Fitting a nanobody to a helical surface of a Methanocella transcriptional regulator

A protein surface that mixes hydrocarbon with charge asks two things of a binder. Nonpolar side chains must be covered closely enough to displace water, while any polar group buried along with them needs a hydrogen-bonding partner to replace the water it loses. The site considered here, on a transcriptional regulator from Methanocella, is such a surface, with valines and alanines lying among glutamates and asparagines on a largely helical frame. The binder is a nanobody of 125 residues. All structures and effects on binding described here come from computation, not measurement.

Target sequence: MAEATVEELAGYVSGSVKRKQIVDVLNKNGSETFEALGKLTRTPRNMLEKVLKDMLEKGVIKKQNDAYALTENGVAVVNVLHSMR

Starting nanobody sequence: QVQLVESGGGLVQAGGSLRLSCAASGRTYLIITAGWFRQAPGKEREFVAAIIIYRSKTYYADSVKGRFTISRDNAKNTVYLQMNSLKPEDTAVYYCAATNRLTTDVRDPSTYSYWGQGTQVTVSS

Predicted starting complex, target first:
Amino acid sequence: MAEATVEELAGYVSGSVKRKQIVDVLNKNGSETFEALGKLTRTPRNMLEKVLKDMLEKGVIKKQNDAYALTENGVAVVNVLHSMR
Amino acid sequence: QVQLVESGGGLVQAGGSLRLSCAASGRTYLIITAGWFRQAPGKEREFVAAIIIYRSKTYYADSVKGRFTISRDNAKNTVYLQMNSLKPEDTAVYYCAATNRLTTDVRDPSTYSYWGQGTQVTVSS
Repeated sequence: MAEATVEELAGYVSGSVKRKQIVDVLNKNGSETFEALGKLTRTPRNMLEKVLKDMLEKGVIKKQNDAYALTENGVAVVNVLHSMR
Repeated sequence: QVQLVESGGGLVQAGGSLRLSCAASGRTYLIITAGWFRQAPGKEREFVAAIIIYRSKTYYADSVKGRFTISRDNAKNTVYLQMNSLKPEDTAVYYCAATNRLTTDVRDPSTYSYWGQGTQVTVSS
């Protein structure tokens, strides 16, 4: 049926301070390890694991080796969020 | 919410070139993928080319590979189709299309949310 629109995924990201922070870090830096994300976003391990799992399932981020990066959909979301600000 | 207007069509001799433009207005930041489709008399609308806006990934129908190039202006509101080595069988109404859907088959017209009115390209022998 209907696939998600960029507005819907942008709402998902912007609805959480942590999801927004993770997206912004990955947009700026390209990719980051789990440990780096925790430090850069000041997010405890337990919370970071849950947030990253959900973002992986939503298709905003991808994991390659030991690092996380934005997917094509994640990049599109950044563009929308920046255009709305 | 997004309006698309094609231009650049016309009559050209076989072997000639044309450049089509697709100007977008409105909430253009919603455009994730833009494409060109065409429809000749008595035929179904067919895919010509597409571009994923933010990573410059391009796709072409086999019948136009090597002759047509889709590109985007750095100003980000206009998409082009450069058509070289034109043939009479390229004669058609060309439509610009765009979508805000995140997961799309770029070749499938049903996945595109926004469409222009079309511009006629006629290639004479």

Residues are numbered sequentially along each chain, without an antibody numbering scheme. In the starting model, the nanobody's CDR1 loop places Y29 against target V80 and S83, L30 against target E7, and I32 against target V6. In CDR2, Y54 rests on target V75 and A76, while R55 forms a salt bridge with target E72. CDR3 follows the target's N-terminal segment, where N100 and L102 make main-chain hydrogen bonds with target V6 and A4, respectively. Every mutation is in the nanobody, and each variant is compared with the parent sequence, the best design up to that point.

The variant I32M+Y54E+L102V+T104V is expected to be a weaker binder than the starting design. It yields no reliable model of the complex, so only the parent's contacts can guide interpretation. There, I32 touches target V6, Y54 covers target V75 and A76, and L102 lies against target A4, T5, V6, L9 and N73, while T104 has no consistent partner. A carboxylate over nonpolar residues and a shortened CDR3 side chain could both be costly, but their effects cannot be separated.

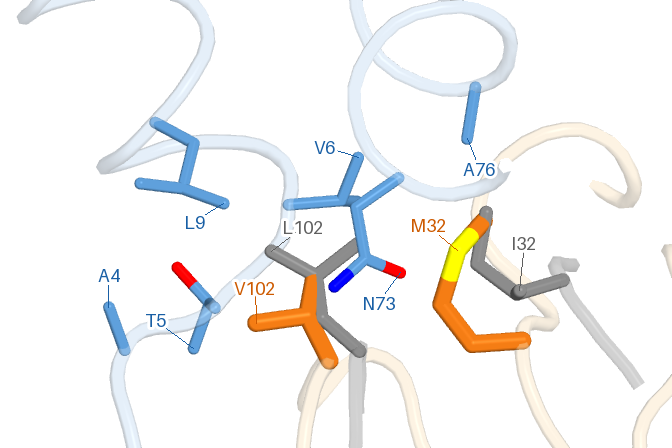
Nanobody mutations L102V and I32M near target A4, T5, V6, L9, N73 and A76, with old side chains in gray, new ones in orange and target residues in blue. The close-ups each come from a single predicted structure, whose polar contacts are dashed; the text follows the consensus of the predictions, so the two can differ.

With Y54G+T103L, predicted binding is reduced, and the binder's placement is again uncertain. Glycine removes the CDR2 ring that covers target V75 and A76 and makes the backbone more flexible. In CDR3, leucine replaces a small polar residue beside the target's charged E3. Either change might be responsible.

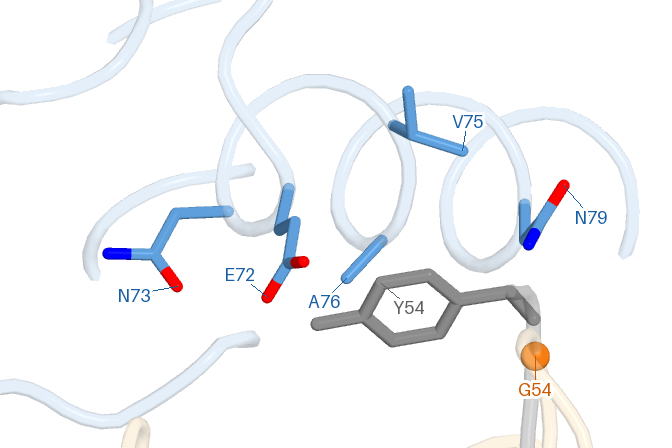
Nanobody mutation Y54G near target E72, N73, V75, A76 and N79.

The combination I52T+Y54G+N100D+R101L also lowers predicted binding, leaving no dependable pose. In the parent, I52 only grazes target E72, and R101 only grazes target A2, E3 and A4. N100 is more involved, lying against target T5 and hydrogen bonding to target E7. Aspartate there would face a like charge just as the neighboring arginine is removed. Repulsion is therefore plausible, although this variant also lacks the Y54 ring.

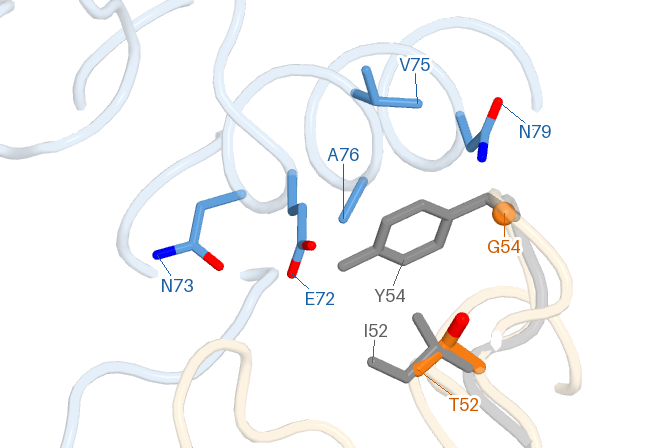
Nanobody mutations Y54G and I52T, overlaid on the parent's pose, near target E72, N73, V75, A76 and N79.

L102V alone is expected to give a weaker binder. The parent's leucine reaches target A4, T5, V6, L9 and N73, and with valine the complex cannot be modelled with confidence. Valine is shorter by one carbon and branches closer to the backbone. In this parent sequence, the extra reach of leucine apparently helps to hold CDR3 in place.

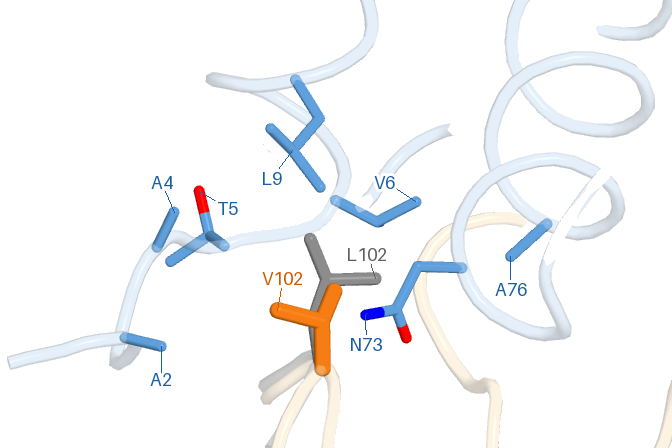
Nanobody mutation L102V near target A2, A4, T5, V6, L9, N73 and A76.

For T104K, predicted binding is essentially unchanged. Neither threonine nor lysine at this CDR3 position keeps steady contact with the target, although elsewhere the binder's Y29 loses its contact with target V80. A positive charge seems to offer little without a partner, even near an acidic surface. The mutation is not kept.

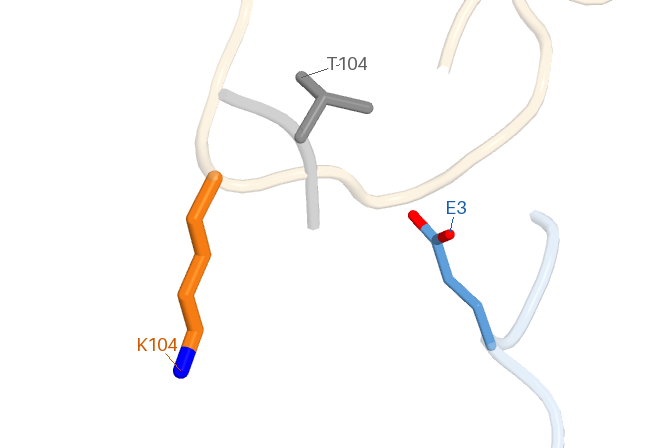
Nanobody mutation T104K with target E3.

Predicted binding is reduced by L102Y+T103R, which gives no trustworthy pose. Tyrosine puts a broad ring and a hydroxyl where leucine fits against target V6, L9 and N73. Arginine could in principle pair with target E3, the residue that T103 touches, but the modelling offers no evidence that it does.

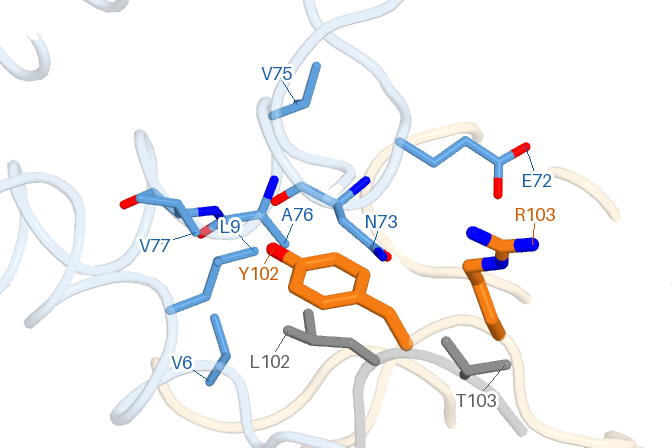
Nanobody mutations L102Y and T103R, overlaid on the parent's pose, near target V6, L9, E72, N73, V75, A76 and V77.

The single mutant L102Y is likewise expected to be a weaker binder, with no settled position on the target. The tyrosine is thus unfavorable even without the arginine. A reasonable inference is that the space beside target V6, L9 and N73 suits an aliphatic side chain better than a rigid ring with a polar tip.

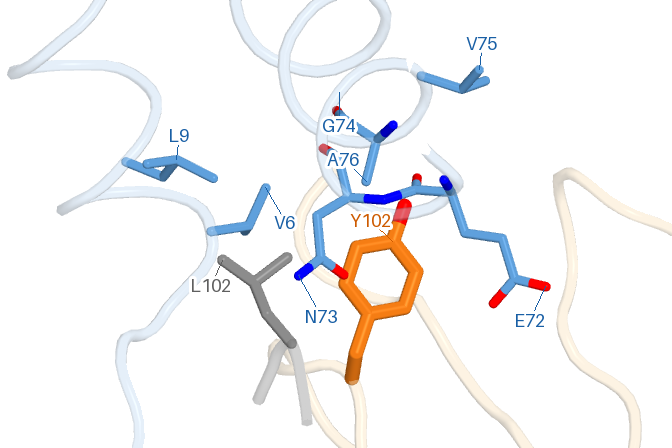
Nanobody mutation L102Y, overlaid on the parent's pose, near target V6, L9, E72, N73, G74, V75 and A76.

With I32V+R55F, predicted binding is improved. The smaller valine in CDR1 preserves the contact with target V6. In CDR2, phenylalanine gives up the salt bridge to target E72 but still lies against that residue and now reaches target V75 as well. An exposed salt bridge competes with water and often contributes little, so covering nonpolar surface may be the better exchange, though neither mutation is tested alone. This variant becomes the parent sequence.

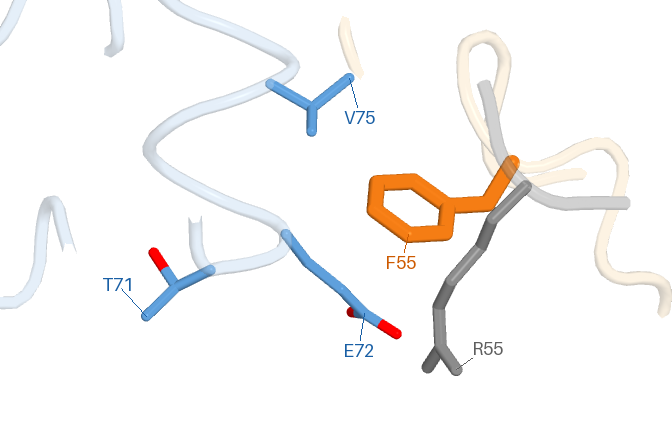
Nanobody mutation R55F near target T71, E72 and V75.

Y54S leaves predicted binding about the same. In the new parent, the tyrosine lies against target A76 and N79, whereas serine only brushes target E72, V75 and N79. The ring evidently adds little in this setting, perhaps because the neighboring F55 now covers target V75. The parent sequence is retained.

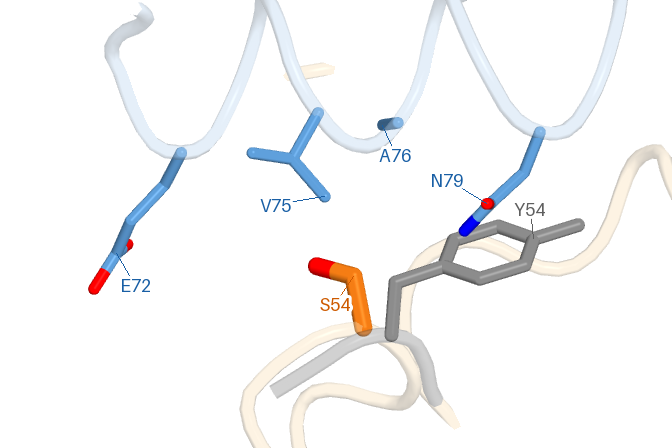
Nanobody mutation Y54S near target E72, V75, A76 and N79.

The variant Y54S+F55K+N100H+T103H is expected to be a weaker binder, and its pose is unresolved. Since serine alone is tolerated, suspicion falls on the other mutations or on the combination. Lysine replaces the ring lying on target E72 and V75. The histidines replace N100, which hydrogen bonds to target V6 and E7, and T103, which in this parent hydrogen bonds to target E3.

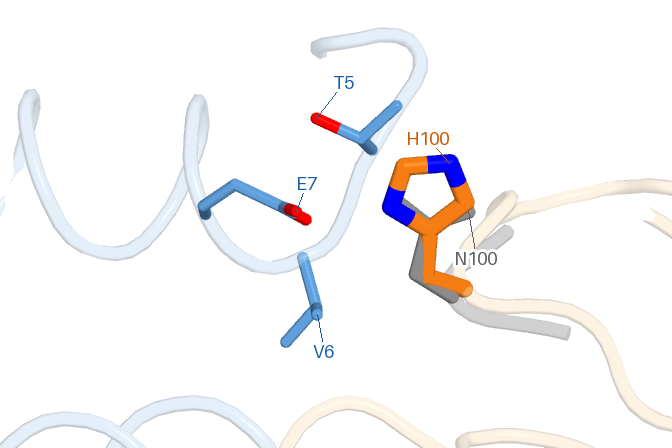
Nanobody mutation N100H near target T5, V6 and E7.

Y29V sharply reduces predicted binding, and no convincing complex remains. The parent's tyrosine extends from CDR1 across target V80, S83 and M84, near the target's C terminus. Valine is hydrophobic but probably too short to span this surface. Because the mutation stands alone, it points to Y29 as an important support for the interface.

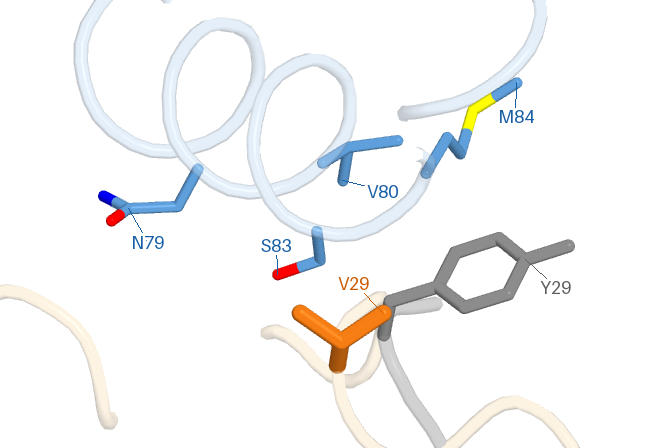
Nanobody mutation Y29V, overlaid on the parent's pose, near target N79, V80, S83 and M84.

I52T is expected to make a much stronger binder. The isoleucine in CDR2 has no steady target contact, whereas threonine both touches target E72 and hydrogen bonds to it. Nearby, the binder's Y54 gains a backbone hydrogen bond to E72 and contacts with target E72 and V75, although Y29 loses touch with target M84. Threonine keeps the branched shape of isoleucine while supplying a hydroxyl, which probably gives the glutamate a partner and lets the loop settle around it. The benefit of this mutation was not apparent in its earlier combination. It is now carried forward.

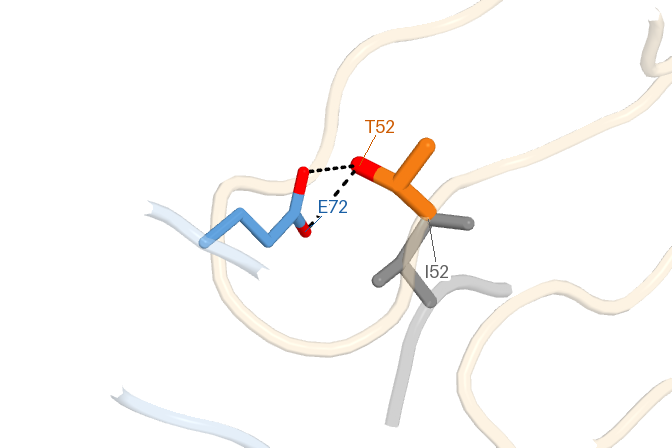
Nanobody mutation I52T with target E72.

Predicted binding is improved by Y54A+S56G+L102V+T103N, which becomes the parent sequence. Alanine keeps contact with target E72 and V75 but gives up the tyrosine's contacts with target A76 and N79 and its hydrogen bonds to E72 and N79. Glycine, like the serine before it, hardly meets E72. In CDR3, valine retains the main-chain bond to target A4 and contacts with A4, V6 and N73, while losing T5 and L9. Position 103 exchanges a hydrogen bond to target E3 for one to target N73.

No single mutation can be credited, but L102V, unfavorable in the starting design, is now part of a gain. The new bond from N103, or the remodelled CDR2, may make the longer leucine unnecessary. A mutation's effect depends on the sequence around it.

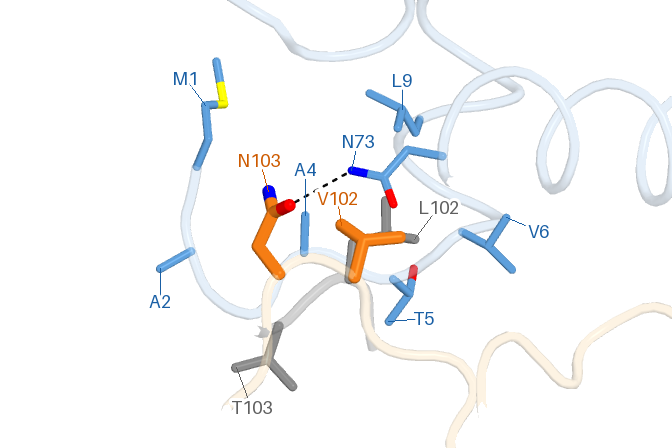
Nanobody mutations L102V and T103N near target M1, A2, A4, T5, V6, L9 and N73.

The variant L30F+N103T is expected to be a far weaker binder. In CDR1, phenylalanine contacts target V6 instead of E7. In CDR3, the restored threonine loses the hydrogen bond to target N73 and scarcely reaches target E3. The binder's A54 gains a backbone hydrogen bond to target E72, which evidently does not compensate. The result is consistent with a useful role for N103, but the bulkier residue at position 30 may share the blame.

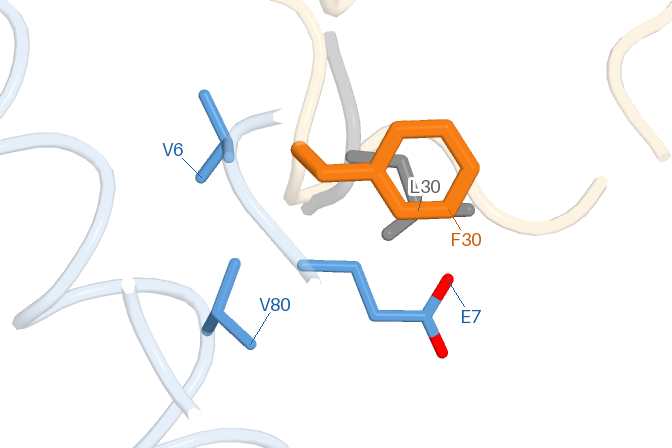
Nanobody mutation L30F near target V6, E7 and V80.

With A54Y+V102F, predicted binding is greatly reduced. Tyrosine recovers its contacts with target A76 and N79 and its hydrogen bonds to E72 and N79. Phenylalanine keeps the main-chain bond to target A4 and spreads across T5, V6, L9, N73, A76 and V77. These richer contacts do not explain the loss. Crowding is possible, since both rings meet target A76, and it would agree with the poor showing of tyrosine at position 102.

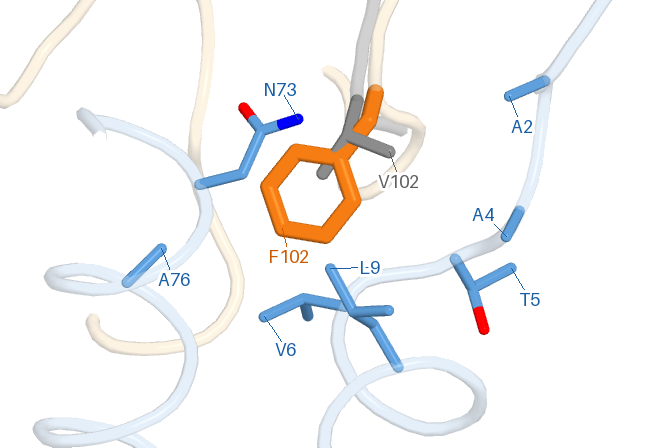
Nanobody mutation V102F near target A2, A4, T5, V6, L9, N73 and A76.

L30K+G56Y also reduces predicted binding. Lysine keeps the CDR1 contact with target E7 and adds a salt bridge, while tyrosine in CDR2 remains at the fringe of target E72. The contacts give no clear cause. The ion pair may not repay the cost of desolvating its charges, or the loop may prefer the flexibility of glycine.

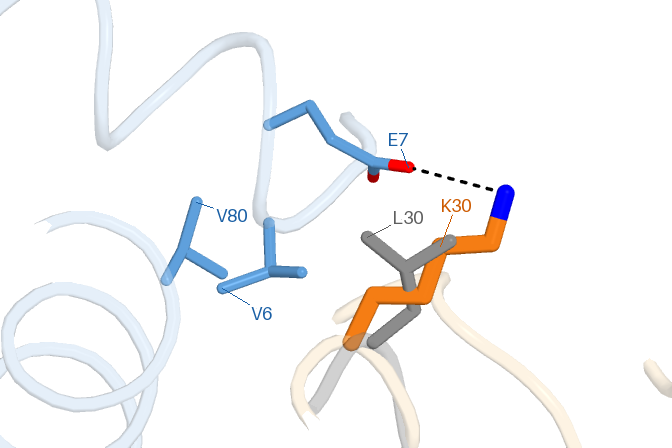
Nanobody mutation L30K near target V6, E7 and V80.

The best design overall is therefore the starting sequence with I32V+I52T+Y54A+R55F+S56G+L102V+T103N. It is expected to be a much stronger binder than the start, and its interface is modelled with confidence.

Final nanobody sequence: QVQLVESGGGLVQAGGSLRLSCAASGRTYLIVTAGWFRQAPGKEREFVAAITIAFGKTYYADSVKGRFTISRDNAKNTVYLQMNSLKPEDTAVYYCAATNRVNTDVRDPSTYSYWGQGTQVTVSS

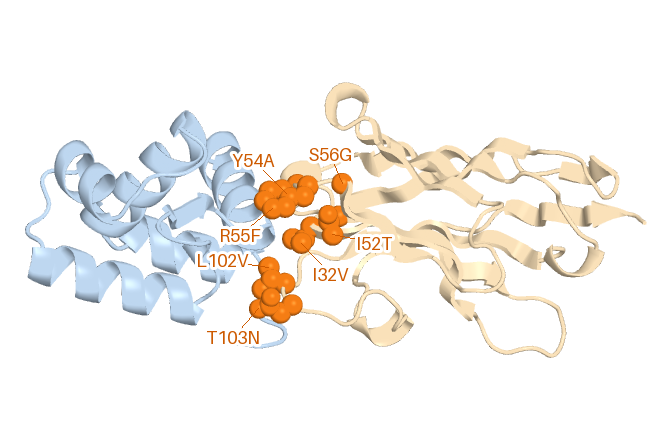
The final complex, with the target in pale blue, the nanobody in pale orange and side chains that differ from the start as orange spheres.

The predictions favor a binder that holds this target with all three loops. In CDR1, they favor a large side chain such as Y29 across target V80 and S83, with aliphatic L30 and V32 against target E7 and V6. In CDR2, the clearest preference is for a small hydroxyl-bearing residue, T52, that hydrogen bonds to target E72. Beside it, the favored arrangement has aromatic F55 over target T71, E72 and V75, with small residues sufficient at positions 54 and 56. In CDR3, N100 and V102 pair with the main chain of target V6 and A4, R101 bonds to the backbone of target E3, and N103 supplies an amide for target N73. Position 102 is best kept aliphatic, with its length matched to the rest of the design.

The predictions argue against shortening Y29 to valine, placing a ring at position 102, or adding positive charge simply because glutamates are near. On this surface, they favor well-placed neutral hydrogen bonds and closely fitted nonpolar side chains over added bulk or charge.